The binder covers a mostly helical face of acylphosphatase, where two helical stretches and the loops beside them present a pair of leucines, a tryptophan, an arginine and several acidic side chains. The binder is a nanobody (VHH), and residues are numbered sequentially along each chain, without an antibody numbering scheme. All structures and outcomes here are computed, and none has been measured.

Target sequence: MKEIAYSIRVTGHVQGVAYRAWTRSEAQLLGVRGWVRNRGDGSVEALVAGPEDRVKEMVAAMSEGPGAARVTDVWTEPAEPANVPQGFKITG

Starting nanobody: QLQLVESGGGLVQAGGSMRLSCAASGSISKGRSGWHRQAPGKQRELVAAIRRGKPFYDDSVKGRFTISRDNTKNTVYLQMNSLKVEDTAVYYCARTDYRDDYVYYWGQGTQVTVSS

A model of the two together, with the target as the first chain:
Amino acid sequence: MKEIAYSIRVTGHVQGVAYRAWTRSEAQLLGVRGWVRNRGDGSVEALVAGPEDRVKEMVAAMSEGPGAARVTDVWTEPAEPANVPQGFKITG
Amino acid sequence: QLQLVESGGGLVQAGGSMRLSCAASGSISKGRSGWHRQAPGKQRELVAAIRRGKPFYDDSVKGRFTISRDNTKNTVYLQMNSLKVEDTAVYYCARTDYRDDYVYYWGQGTQVTVSS
Repeated sequence: MKEIAYSIRVTGHVQGVAYRAWTRSEAQLLGVRGWVRNRGDGSVEALVAGPEDRVKEMVAAMSEGPGAARVTDVWTEPAEPANVPQGFKITG
Repeated sequence: QLQLVESGGGLVQAGGSMRLSCAASGSISKGRSGWHRQAPGKQRELVAAIRRGKPFYDDSVKGRFTISRDNTKNTVYLQMNSLKVEDTAVYYCARTDYRDDYVYYWGQGTQVTVSS
């Protein structure tokens, strides 16, 4: 089973709308690992690793976000799965 | 608090079929629902998930298992066909609640045992 990882940046109205809590909950259900945090510029940053089809589903979900969020763009960049910690945490 | 109750587990011979049910105490029309399993000595692993009618399956069960949702009964199903001894595990229903706090809920689990 091939694991992949993405570094993810989400822009739009994505802070103060429970985006990080929603992200952790989706990750827990899909069985992907990593973390999510707010950035000072108003964006949300995440690192996600797991089986390829689960990670792709996670990214698709993050493009919609919770109901209060308004996602403008989602940027992804490949990352090393070996560098992604176990579990899924809100880090900031 | 949302309650999830699994049923339908038991003993089945390899090659057989079984359907698991997960009844929820509240609406499941929004959010993601899923099934995980944990075999003895192994970590819990995702088996299948469903959101907005779109299913997702772990590679080990693709083509053999089908997840579905009946929103009028607030119930999620897992149809398991062509069962293998390695499918033996406790199966847990799980979901997220998109209405409040995005709390993650688990059921108590139901044992599935596949004999050769």

In the starting model, CDR3 lies against the target's W22, S25, Q28 and L29, while CDR2 faces its charged D53, R54, E57 and E64. Each step makes a substitution in the reference, meaning the best design so far.

Step 1 is R32L in CDR1, where the arginine forms salt bridges with the target's E26 and E57 and rests against L29, L30 and E57. The R32L variant is predicted to bind worse. It cannot be placed on the target with confidence, so its contacts are unknown. Leucine could suit the nonpolar neighbors, but presumably cannot replace a positive charge between two glutamates.

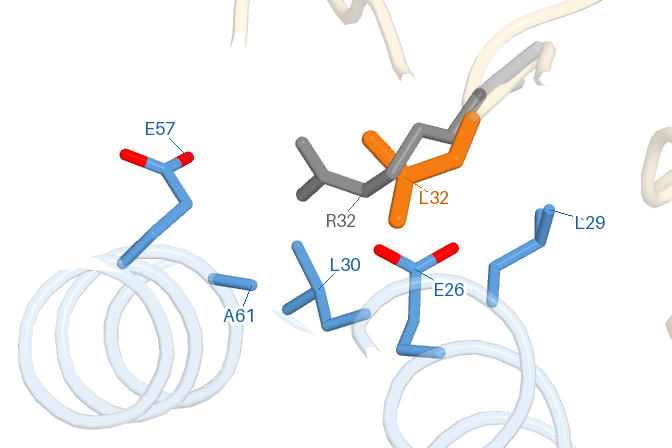
R32L beside target E26, L29, L30, E57 and A61, with the old side chain in gray, the new one in orange and target residues in blue. These views use one predicted model apiece and draw its polar contacts as dashes; only those that persist from model to model count as bonds in the text.

Step 2, T96M, replaces a CDR3 threonine that sits against the target's S25. Given T96M, the model expects diminished binding. Again no reliable pose emerges, though one possibility is that methionine is too long for the space.

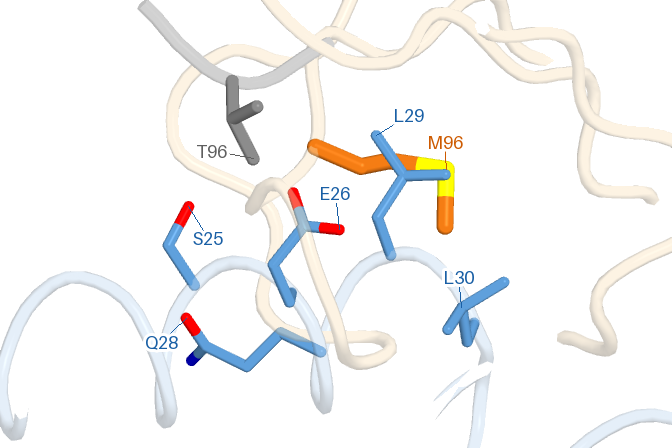
T96M, with the variant laid onto the earlier design's pose, near target S25, E26, Q28, L29 and L30.

Step 3 is Y104L, at a CDR3 tyrosine lying on the target's Q28 and L29. With Y104L, the predicted interaction is greatly reinforced, and the variant becomes the reference. Leucine touches the same residues, so the contacts alone do not explain the gain. A smaller aliphatic side chain may fit against L29 more comfortably than a rigid ring.

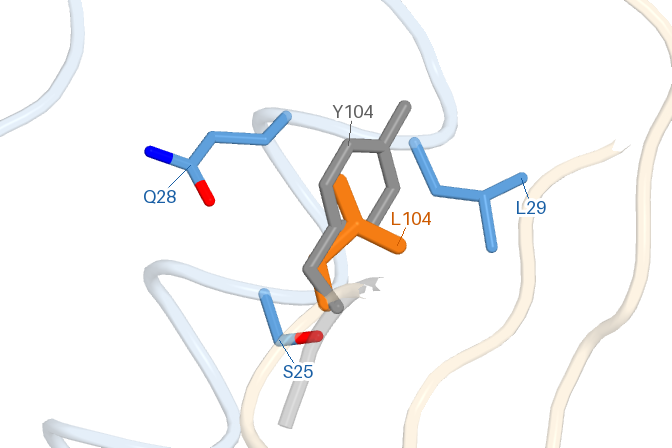
Y104L next to target S25, Q28 and L29.

Step 4, F56L, moves to CDR2, where the phenylalanine leans on the target's D53, R54 and E57. The computed effect is favorable for binding, and F56L joins Y104L in the reference. Leucine stays against R54 and E57 but leaves D53, which gains a salt bridge with the binder's K62. Removing the ring may make room for that pair while still covering the hydrocarbon stems of R54 and E57.

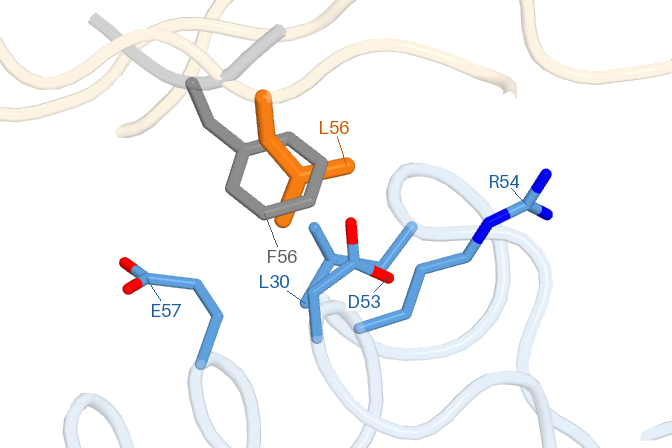
F56L among target L30, D53, R54 and E57.

Step 5 is Y57K, at the next CDR2 position, whose tyrosine only grazes the target's D53. The binding prediction for Y57K is a loss. Lysine also makes only marginal contact with D53, despite its opposite charge. The salt bridges from binder K54 to target E57 and from binder K62 to target D53 disappear, as does the hydrogen bond from binder Y102 to the backbone of target G67. The tyrosine may help hold the binding surface in shape.

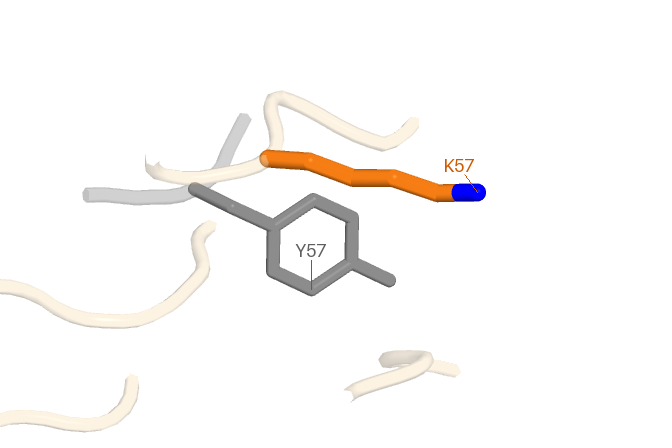
Y57K, with no target residue near enough to be drawn.

Step 6, L56Y, exchanges the leucine resting on the target's R54 and E57 for tyrosine. The model reports strongly impaired binding. Tyrosine contacts D53 and R54 and hydrogen-bonds to R54, but leaves E57. The binder also loses R32's packing against target E57, the K62 salt bridge and the Y102 bond to target G67. Like phenylalanine, this ring seems to crowd the area around D53, at a cost the new hydrogen bond does not repay.

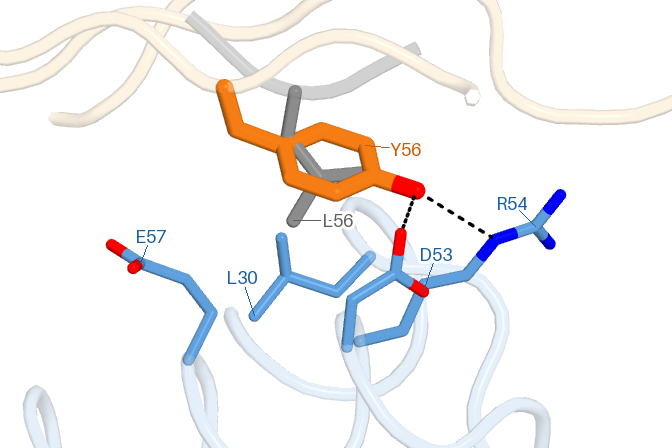
L56Y among target L30, D53, R54 and E57.

Step 7 is A49I, at a CDR2 alanine in faint contact with the target's L29 and L30. The A49I variant is predicted to bind far worse. Isoleucine does reach L30, but the binder's L46 loses its own contact there and the K62 salt bridge breaks. The added bulk probably wedges apart surfaces that already fit.

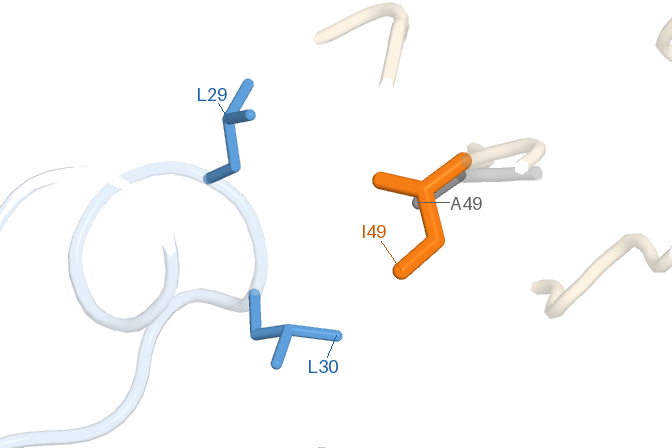
A49I facing target L29 and L30.

Step 8, Y102F, removes a hydroxyl from CDR3. The tyrosine lies against the target's A18, W22 and P66, makes a backbone hydrogen bond to S25, and hydrogen-bonds to the backbone of G67. Given Y102F, the model expects essentially unaltered binding, and the reference keeps tyrosine. Phenylalanine preserves everything except the G67 bond, which suggests that this bond contributes little.

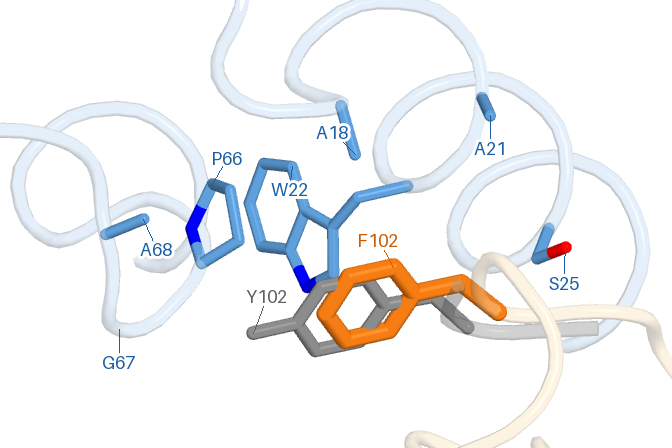
Y102F with target residues including A18, W22, S25, P66 and G67.

Step 9 is D58S, at a CDR2 aspartate that forms a salt bridge with the target's R54. With D58S, the modelled interaction is largely undisturbed, and the substitution is not kept. Serine hardly reaches R54, while the binder's Y98 gains packing and a hydrogen bond with target W22. Either the salt bridge is worth little or the gain elsewhere offsets it.

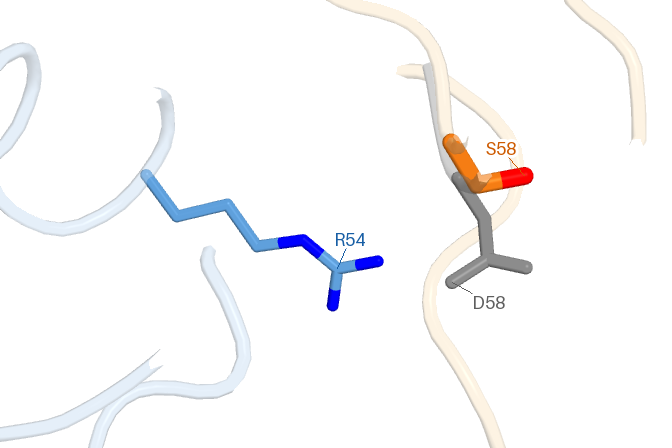
D58S beside target R54.

Step 10, L56K, puts a positive charge where leucine meets the target's R54 and E57. The computed effect is strongly unfavorable for binding. Lysine lies along E57 without forming a salt bridge and no longer touches R54. The binder's K54 and K62 salt bridges go, along with its Y102 bond to target G67. Repulsion from target R54 and nearby binder lysines is a plausible cause.

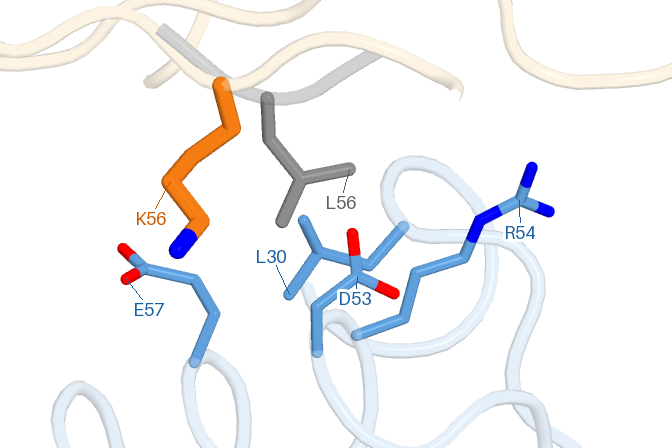
L56K among target L30, D53, R54 and E57.

Step 11 is K54T, at the binder's CDR2 lysine that pairs with target E57. The prediction for K54T is no real change in binding, so lysine stays. Threonine has no lasting contact with the target, while binder R51 settles against target A61. The salt bridge appears dispensable, perhaps because E57 also has binder R32 as a partner.

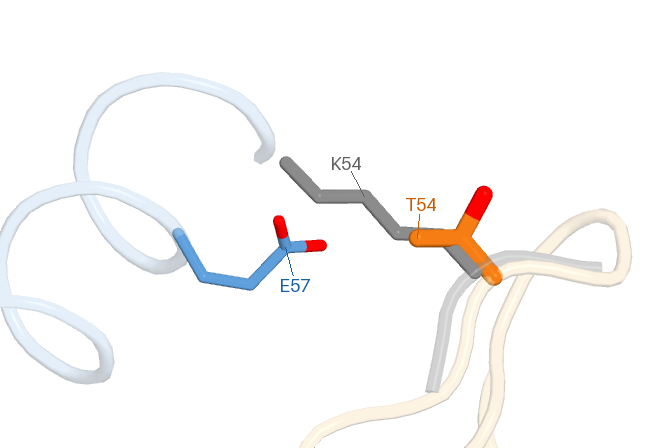
K54T beside target E57.

Step 12, L56H, swaps the leucine on the target's R54 and E57 for histidine. The model reports impaired binding. Histidine touches and hydrogen-bonds to E57 but gives up R54, and binder A94 gains contact with target L29. A polar ring seems a poor exchange for nonpolar packing across both charged side chains.

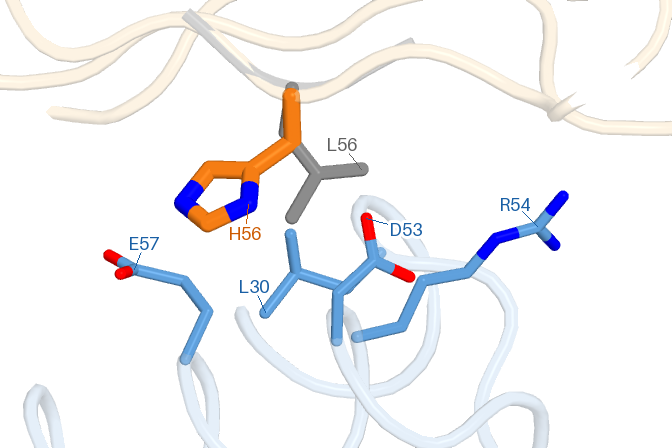
L56H among target L30, D53, R54 and E57.

Step 13 is L56A, which trims that same leucine, in contact with target R54 and E57, to a methyl group. The L56A variant is predicted to bind worse. Alanine makes no consistent contact with the target, so leucine's advantage over the rings probably comes from filling the space as well as from being smaller.

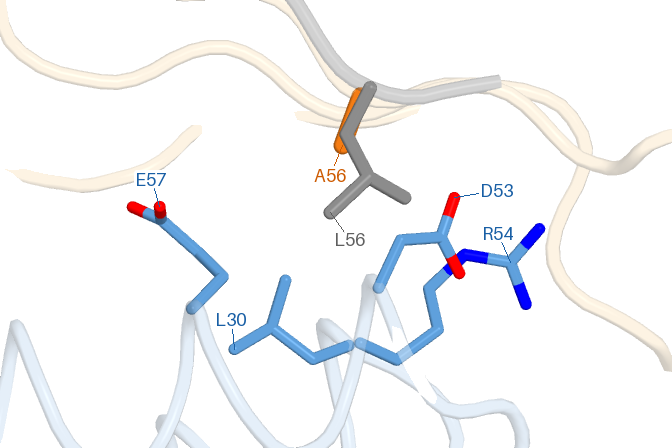
L56A among target L30, D53, R54 and E57.

Step 14, D58W, replaces the aspartate paired with target R54 by tryptophan. Given D58W, the model expects diminished binding. The indole lies against the target's M1 and R54, and binder Y98 gains the same W22 contacts as with serine, but the K62 salt bridge and the Y102 bond to target G67 are lost. Since serine is tolerated, bulk is a likelier cause than the missing charge.

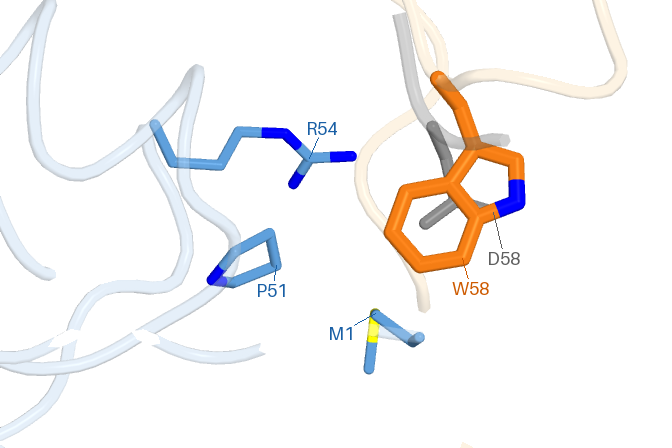
D58W near target M1, P51 and R54.

Step 15 is R51K, at a CDR2 arginine that forms a salt bridge with the target's E64. With R51K, the predicted interaction is about as strong as before, and the reference keeps arginine. Lysine pairs with target E26 instead. This acidic area apparently offers a positive side chain alternative partners of similar value.

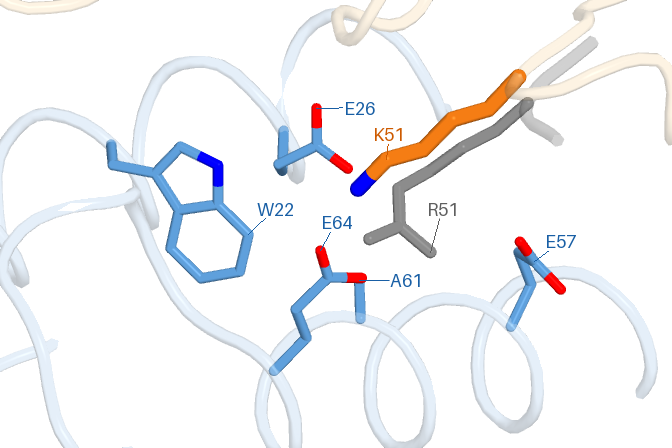
R51K near target W22, E26, E57, A61 and E64.

Step 16, T96V, returns to the CDR3 threonine, which in the current reference only brushes the target's S25. The computed effect is favorable for binding, and T96V enters the reference. Valine packs against both S25 and L29, and binder A94 also closes on L29. Trading a hydroxyl for a methyl likely suits this nonpolar neighbor while keeping the compact, branched shape that methionine lacks.

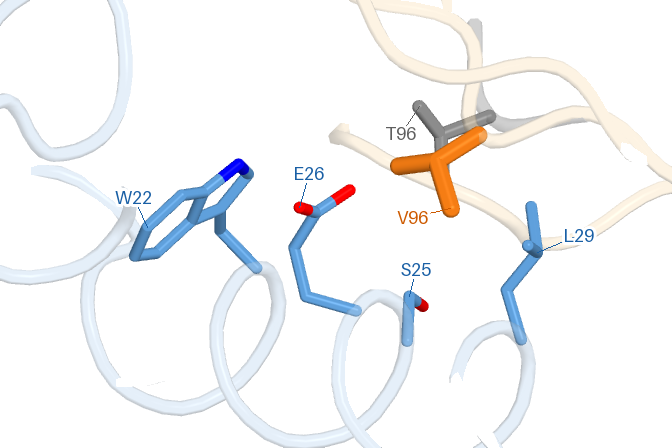
T96V near target W22, S25, E26 and L29.

Step 17 is R52H, at another CDR2 arginine paired with the target's E64. The binding prediction for R52H is roughly no change, and it is not carried forward. Histidine rests against E64 and hydrogen-bonds to it, which may compensate for the salt bridge.

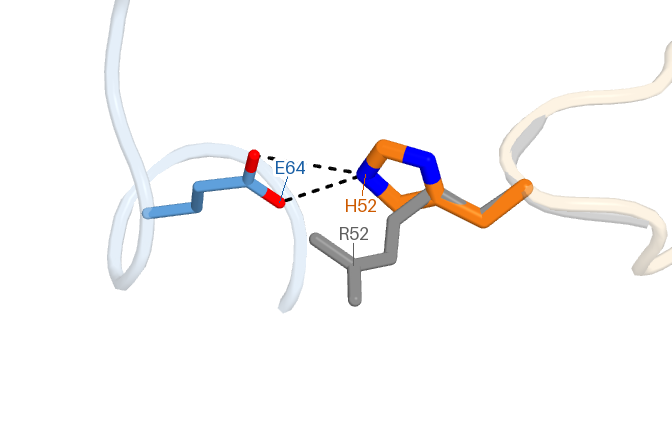
R52H beside target E64.

Step 18, A94S, adds a hydroxyl to the CDR3 alanine now touching the target's L29. The model reports practically unaltered binding, and alanine stays. Serine keeps only a light touch on L29, and binder Y102 loses its bond to target G67, while binder R51 and Y98 gain packing on target E64 and G67, respectively. These small shifts may cancel out.

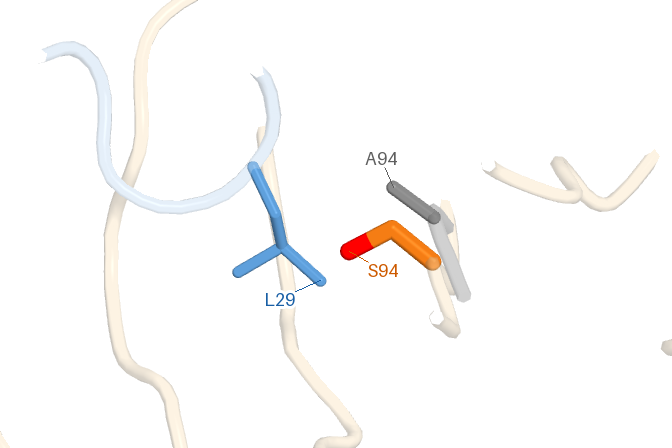
A94S beside target L29.

The best design carries Y104L, F56L and T96V. It is predicted to bind far better than the starting nanobody, and its interface is modelled with confidence.

Final nanobody: QLQLVESGGGLVQAGGSMRLSCAASGSISKGRSGWHRQAPGKQRELVAAIRRGKPLYDDSVKGRFTISRDNTKNTVYLQMNSLKVEDTAVYYCARVDYRDDYVLYWGQGTQVTVSS

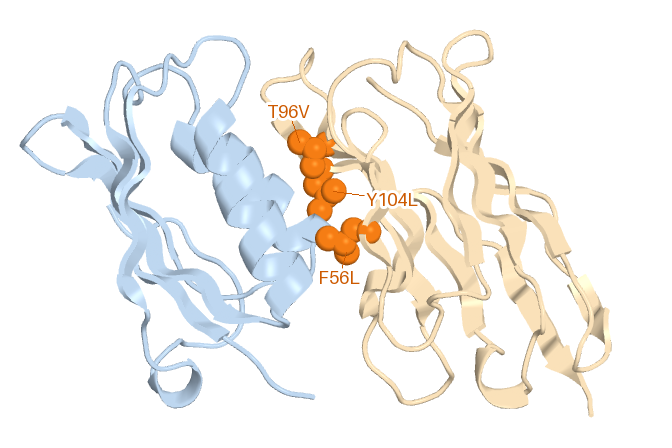
The whole final complex, with the target in pale blue, the binder in pale orange and the side chains that differ from the start as orange spheres.

Against this target, the predictions favor aliphatic side chains of closely matched size: leucine at binder position 104 and valine at 96 around the target's L29, and leucine at 56 across its R54 and E57. They also favor keeping the binder's R32 between target E26 and E57, a small residue at 49 and tyrosine at 57. Either tyrosine or phenylalanine serves at 102, against target W22 and P66. The salt bridges from binder positions 51, 52, 54 and 58 can each be rerouted or given up singly with little predicted effect.

The predictions disfavor added bulk at 49 and 58, a long side chain at 96, lysine at 57, and a ring, a positive charge or a mere methyl at 56. Several of these changes also break the salt bridge from binder K62 to target D53, although binding can be predicted to weaken with it intact. A new contact is best judged together with whatever it displaces.